Refining a nanobody against an MmcQ/YjbR family protein

The target is an MmcQ/YjbR family DNA-binding protein from Hyphomicrobiales: MTPEDVRRIALELPAATEKSHFGKPDFRVRDRVFATLPEDGNAVVKLTRDQQEMMCAAEPAVFRPVDGGWGKQGWTLVMLAVADEKTLRSVLVTVWRNTAPATLRKAFDLAGGGNRIDVGQRN

The starting nanobody, numbered sequentially along its chain: QVQLVESGGGLVQPGGSLRLSCAASGFTFSDYDMGWFRQDPGKEREFVAALLWFGDDAAYADSVKGRFTISRDNAKNTLYLQMNNPKPEDTAVYYCARGTPGGFLYSPSTVAYWGQGTQVTVSS

The two are predicted to dock like this:
């Protein structure tokens, strides 16, 4: 996957917006960041500690905690070169859900949630 | 020209408090991670605390967590380190640091610009 794929998938999520800093986007819901694109061609996402431990254990080639104290807060590197679309969509939905207000999250879940990642609507 | 100027260092008693300031100029302050590092003589600089360019998310070294608080005032282009309950092992030169665009501060290799440093001495 690529940073452009992250941008496409993240902006499909309800109320998701992009803010750019010198061409380095971050993705927000209600002005709270859930994902960023550093210069290294990867993504960084904010998982809960439990989610981070589970995903890093299950897919250690894809997910790695950010170095220093940031990883201990759930900031997690996503190795885009080895991530497939299903995995990337799943983690982006997960971190959007962690960050979105309860009303948006409930509406998303009632409408089918992450299962609405519609392969047939993809160009 | 990027400038980072630390102030507020000095002598402090154990259990007291001290607030460091870093006045920033020459860049859009709110676009960058900002942080504090410290250095003992003869050792490498070590991470103390950092803030992301967004929100209130901060990271702390385990040795200062719960005692030090990093904050920023974007209107004044100023970074702060509130040092509560300092210990003799907190004695060091403290450096203000700016990261790269979109990068996370956690080690000296992640720092793009350094301040000149301010001495903090905690009496034993």

All structures and effects here are computed by structure prediction, not measured.

The first candidate combines Phe54His in the binder's CDR2 with Leu105Phe in CDR3. Phe54 rests against the target's Val33, Thr36 and Trp75, while Leu105 makes a backbone hydrogen bond to Trp70. Once these mutations are introduced, the nanobody is predicted to bind more weakly than the starting design. The model cannot place it reliably. Histidine may be too polar for that patch, though either mutation could be responsible.

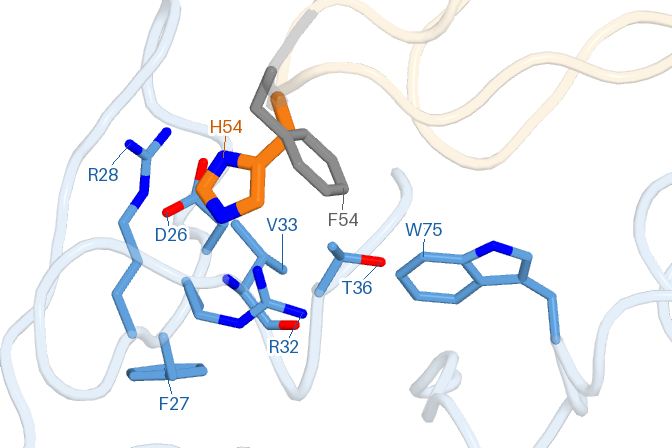
Phe54His overlaid on the earlier pose near the target's Val33, Thr36 and Trp75, with the old side chain gray, the new one orange and target residues blue. The close-ups each come from a single predicted structure, whose polar contacts are dashed; the description keeps to bonds found in a majority of the models.

Next come Ala50Gly in CDR2 and Phe104Asp in CDR3. Ala50 only grazes the target's Trp70, whereas Phe104 sits among Val44, Val66, Trp70 and Trp75. The modelled interaction loses a great deal of strength against the running best, and no dependable pose emerges. Burying a charge among these hydrophobic side chains is the likelier cause.

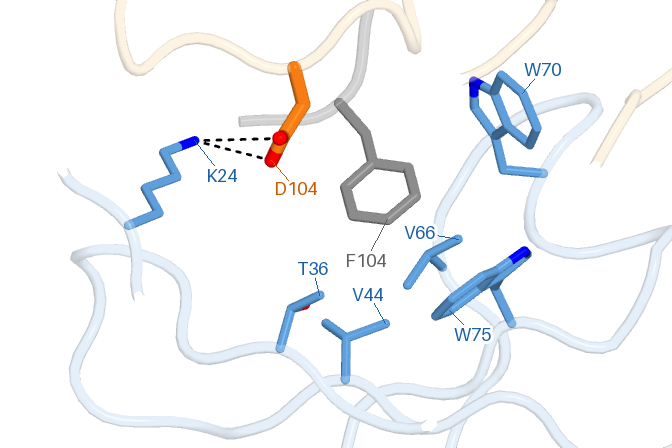
Phe104Asp with the target's Val44, Val66, Trp70 and Trp75.

Another candidate pairs Phe104Leu, in that same pocket, with Asp31Thr in CDR1, where the aspartate hydrogen-bonds to the target's His21. Its predicted association is strongly disfavored relative to the running best, and its placement is uncertain. Leucine may fill the pocket poorly, but the effect of threonine cannot be separated out.

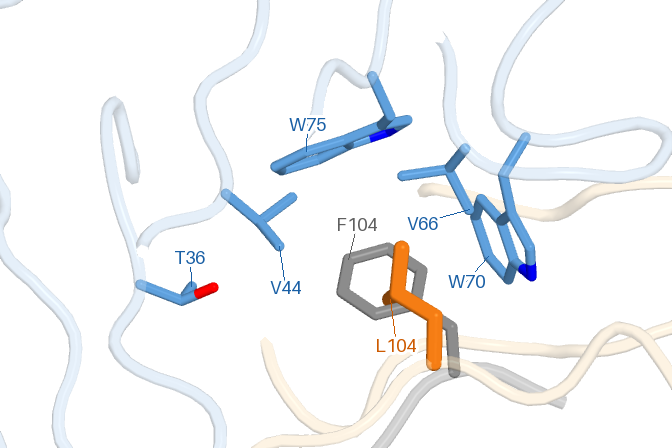
Phe104Leu with the target's Val44, Val66, Trp70 and Trp75.

Ala59Leu in CDR2 comes with Gly102Asn in CDR3. Ala59 lies against the target's Gly69 and Trp70, and Gly102 brushes Lys24 and Pro38. With both introduced, the nanobody becomes a tighter binder in the prediction, and this is the new running best. Leu59 keeps alanine's contacts and also reaches Gln73, while Asn102 only skims Lys24. The larger hydrophobic surface at 59 plausibly helps, even though the binder's Trp53 loses its hydrogen bond to the target's Asp26.

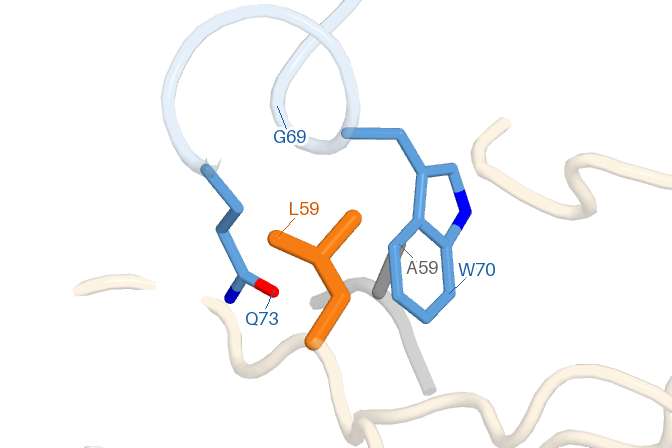
Ala59Leu with the target's Gly69, Trp70 and Gln73.

Trp53Phe and Phe54Tyr alter neighboring CDR2 rings. Trp53 leans on the target's His21, and Phe54 on Val33, Thr36 and Trp75. The variant's computed interaction loses strength against the running best. Both new rings keep those partners, and the binder's Tyr106 gains contact with the target's Trp70, so the contacts do not explain the decline.

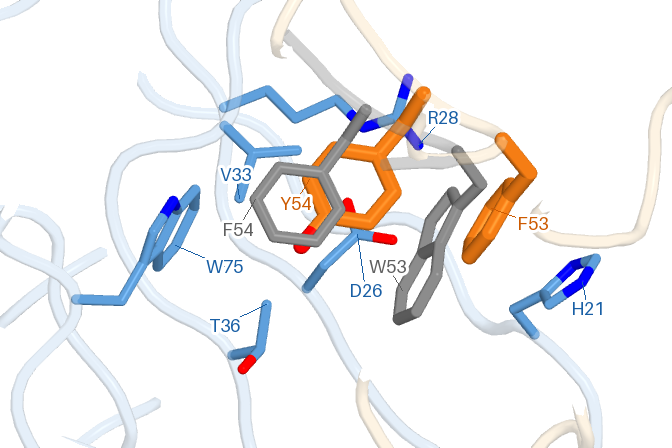
Trp53Phe and Phe54Tyr with the target's His21, Asp26, Val33, Thr36 and Trp75.

The next candidate tries Phe54Met at that same patch, along with Asp31Ser. Asp31 currently touches the target's His21 and Phe22, with a backbone hydrogen bond to the former. Predicted association is on par with the running best, which stays in place. Ser31 keeps both neighbors without the bond, and Met54 keeps Val33 and Trp75, while the binder's Trp53 picks up Thr36 and bonds to Asp26 again. A flexible hydrophobic chain can apparently stand in for the ring at 54.

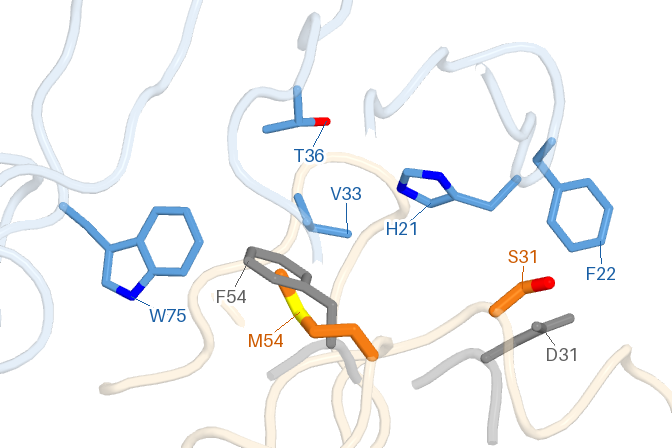
Phe54Met and Asp31Ser with the target's His21, Phe22, Val33, Thr36 and Trp75.

Phe104Leu returns, now with Asp56Thr in CDR2. Asp56 has only a glancing contact with the target's Arg32, and Phe104 still fills its hydrophobic pocket. With these mutations, the nanobody is expected to be a weaker binder. Thr56 finds no steady partner, and Leu104 holds on to Trp70 alone, losing Val44, Val66 and Trp75. This suggests that the pocket needs the broad phenyl ring as well as hydrophobicity.

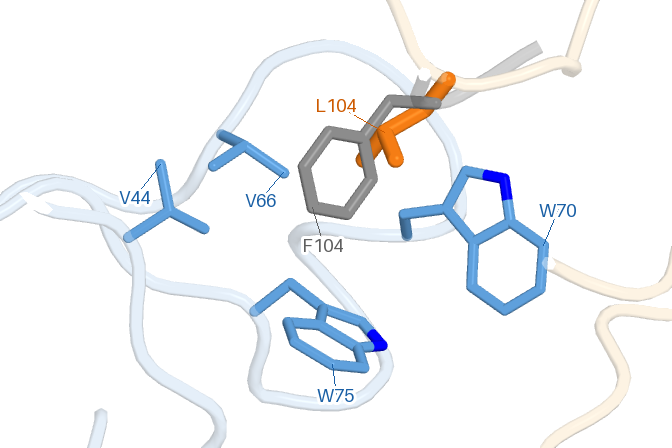
Phe104Leu with the target's Val44, Val66, Trp70 and Trp75.

Asp56Tyr changes the residue beside the target's Arg32 again, joined by Tyr106Gln in CDR3, where the tyrosine lies along Asp67 and Gly68. The predicted interaction gains strength, making this the running best. Tyr56 settles against Arg32 and hydrogen-bonds to the backbone of Val33. Gln106 bonds to the backbone of Asp67 and Gly69 and touches Trp70, and the binder's Trp53 recovers its bond to Asp26. Both new side chains seem well suited to reaching exposed target backbone, so neither gets sole credit.

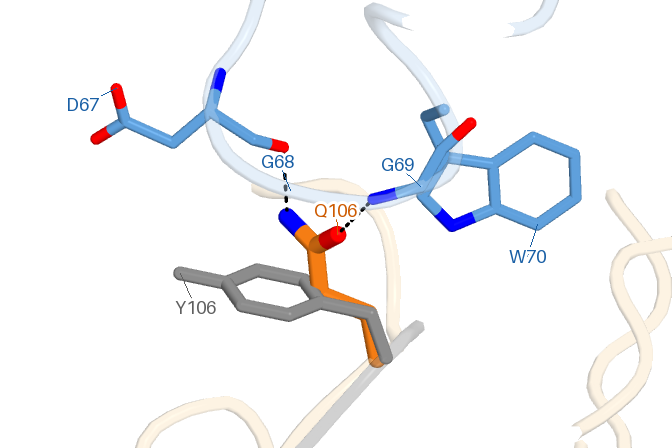
Tyr106Gln with the target's Asp67, Gly68, Gly69 and Trp70.

Trp53Phe is now combined with Leu105Asn. Here Trp53 contacts the target's His21, Lys24, Asp26 and Thr36 and hydrogen-bonds to Asp26, while Leu105 has its backbone bond to Trp70. For this binder, modelled association is heavily disfavored relative to the running best, with no trustworthy pose. Phenylalanine is smaller and lacks the indole NH, which may matter, as may a polar side chain at 105.

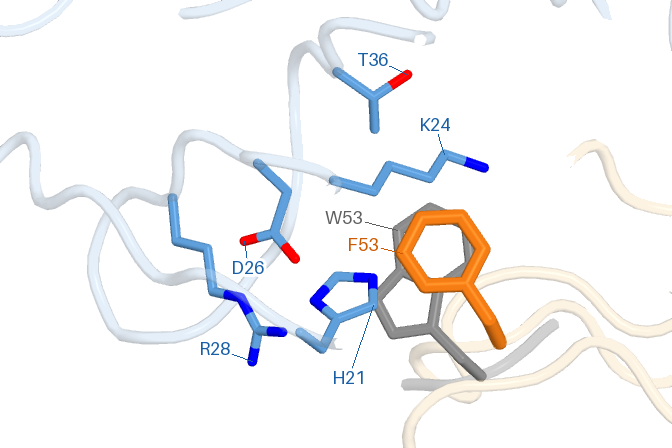
Trp53Phe overlaid on the earlier pose, with the target's His21, Lys24, Asp26 and Thr36.

Asp31Thr comes back alongside Phe104Arg. Asp31 touches the target's His21 and Phe22 and bonds to the backbone of Phe22, while Phe104 meets Val44, Trp70 and Trp75. Once these are introduced, predicted binding becomes much weaker, and the model finds no convincing arrangement. A positive charge probably suits the pocket no better than a negative one, although threonine again clouds the reading.

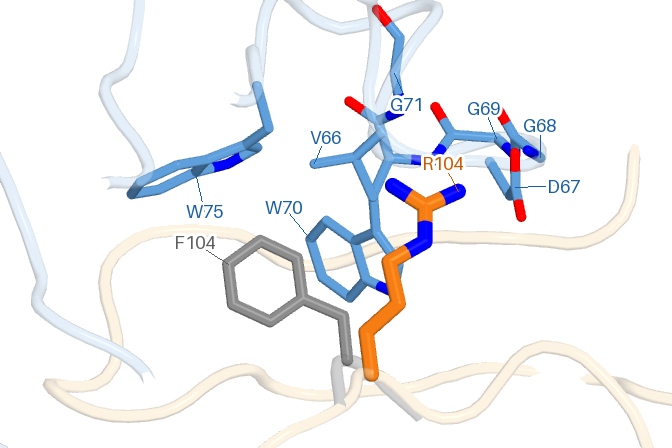
Phe104Arg overlaid on the earlier pose, with the target's Val66, Trp70 and Trp75.

Asp31Gln alters the same contact with the target's His21 and Phe22. Its partner is Ala58Pro in CDR2, where the backbone hydrogen-bonds to Gln73. The computed interaction keeps about the strength of the running best, and neither mutation is carried forward. Gln31 only brushes Ser20, His21 and Phe22, and Pro58 preserves the backbone bond. Aspartate's contacts at 31 thus look dispensable.

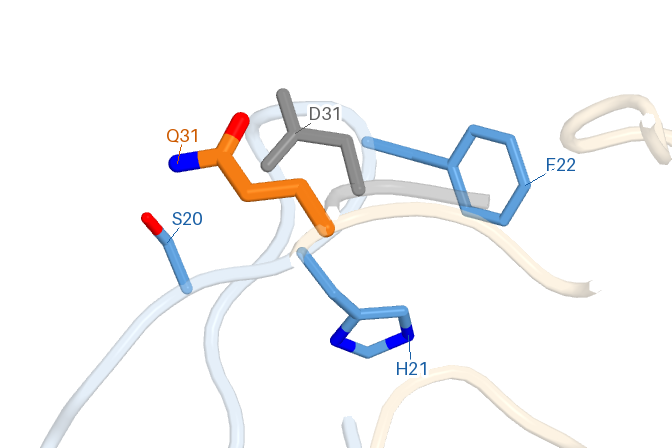
Asp31Gln with the target's Ser20, His21 and Phe22.

Leu59Pro and Leu105Pro both act near the target's Trp70. Leu59 covers it and Gly69, and Leu105 bonds to it through the backbone. Association is predicted to be strongly disfavored relative to the running best, and the pose is unresolved. Proline restricts the backbone and removes its NH, which could distort either site.

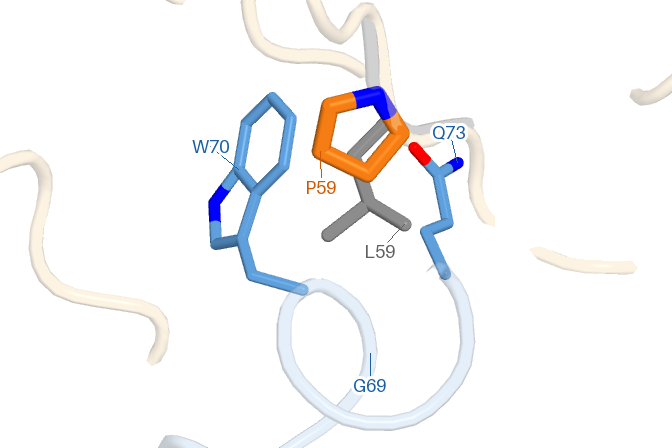
Leu59Pro overlaid on the earlier pose, with the target's Gly69, Trp70 and Gln73.

The next pair is Trp53Thr and, in CDR3, Pro101Tyr. Trp53 spans the target's His21, Lys24, Asp26 and Thr36, and Pro101 rests on Phe22. With both in place, the nanobody becomes a far weaker binder in the model, with no reliable placement. Threonine likely leaves much of the indole's space empty, and tyrosine may crowd Phe22 or reshape the loop.

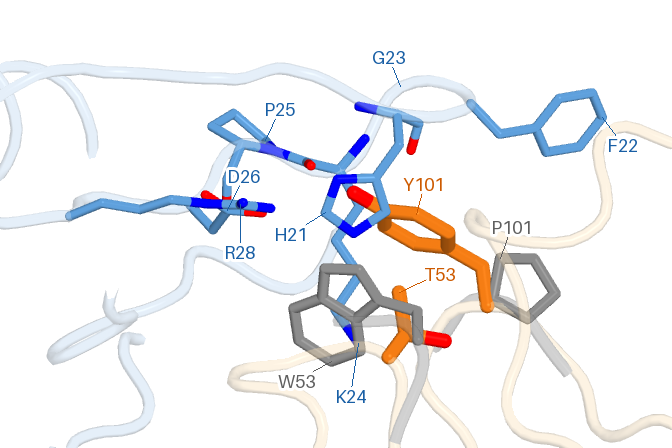
Trp53Thr and Pro101Tyr overlaid on the earlier pose, with the target's His21, Phe22, Lys24 and Asp26.

Leu59Arg and Leu105Phe revisit the leucine over the target's Gly69 and Trp70 and the one whose backbone bonds to Trp70. The predicted interaction loses much of its strength against the running best, and the binding geometry is uncertain. Arginine may be a poor match for a hydrophobic contact, but Leu105Phe also appeared in an earlier weakened candidate and could be responsible.

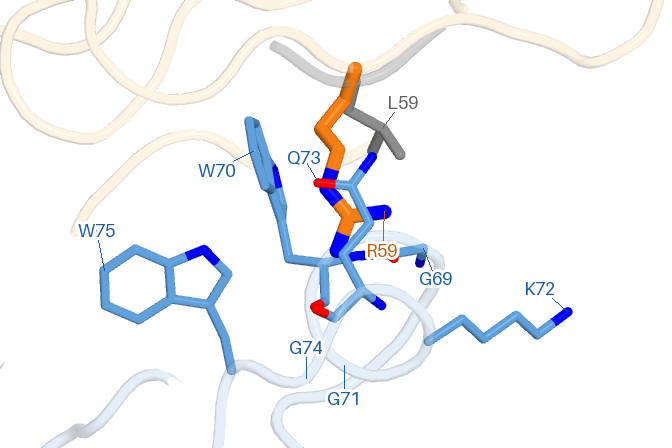
Leu59Arg overlaid on the earlier pose, with the target's Gly69, Trp70, Lys72 and Gln73.

Phe29Leu in CDR1 is paired with Asp57Glu in CDR2. Phe29 has no steady target contact, while Asp57 forms a salt bridge with the target's Lys46 and a hydrogen bond to Trp75. For this binder, predicted association is favored, and it becomes the running best. Leu29 likewise has no steady partner, while Glu57 keeps both bonds and also lies against Trp75. The binder's Phe104 gains Thr36, though Gln106 loses Asp67 and Trp70. Glutamate's extra methylene may improve the fit, but an indirect effect of Leu29 is possible.

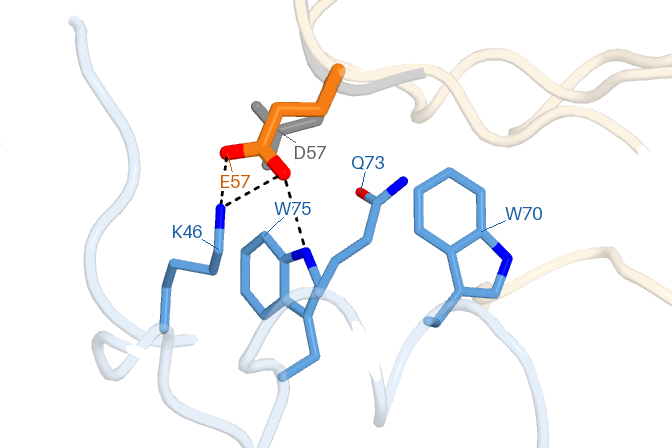
Asp57Glu with the target's Lys46, Trp70, Gln73 and Trp75.

Glu57Leu and Phe104Tyr follow. Glu57 engages the target's Lys46 and Trp75, and Phe104 touches Thr36, Val44, Val66, Trp70 and Trp75. Once these are introduced, the nanobody is predicted to bind far more weakly, and no credible pose remains. Leucine cannot form the salt bridge, and tyrosine may push a hydroxyl into a hydrophobic space. Either could account for the loss.

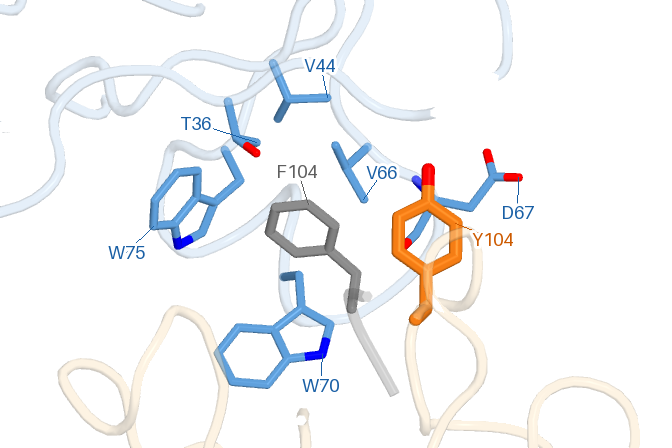
Phe104Tyr overlaid on the earlier pose, with the target's Thr36, Val44, Val66, Trp70 and Trp75.

The best design overall carries Phe29Leu, Asp56Tyr, Asp57Glu, Ala59Leu, Gly102Asn and Tyr106Gln. It has a confidently modelled interface and is predicted to bind far better than the start.

Its sequence is: QVQLVESGGGLVQPGGSLRLSCAASGFTLSDYDMGWFRQDPGKEREFVAALLWFGYEALYADSVKGRFTISRDNAKNTLYLQMNNPKPEDTAVYYCARGTPNGFLQSPSTVAYWGQGTQVTVSS

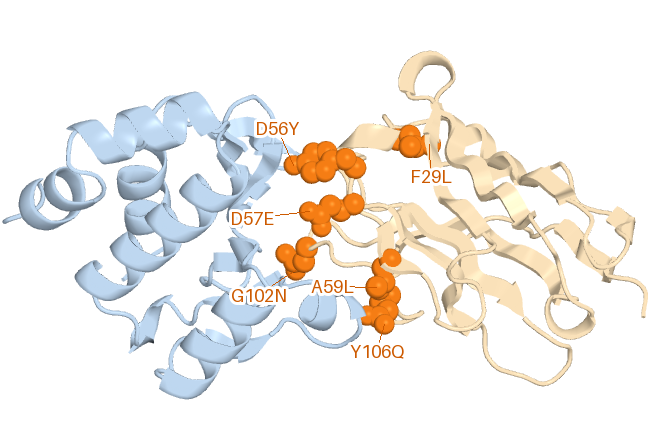
The final complex, with the target pale blue, the binder pale orange and side chains that differ from the start as orange spheres.

The predictions favor a binder built around the target's Trp70 and Trp75, with phenylalanine at binder position 104 filling the pocket they share with Val44 and Val66. Leucines at 52 and 59 and a hydrophobic residue at 54, phenylalanine or methionine, extend that surface. Trp53 supplies a broad ring and a hydrogen bond to the target's Asp26, while Tyr32 and Pro101 cover the target's Phe22.

Around this core, the predictions favor an acid at 57, with glutamate in the best design, for the target's Lys46, and Tyr56 and Gln106 for hydrogen bonds to the target's backbone. The binder's backbone at 58 and 105 bonds to Gln73 and Trp70. Position 31 tolerates serine or glutamine, and 58 tolerates proline.

Since mutations came in pairs, individual blame remains an inference. Still, the predictions argue against replacing Phe104, Trp53 or Leu105, putting proline or arginine at 59, or removing the charge at 57.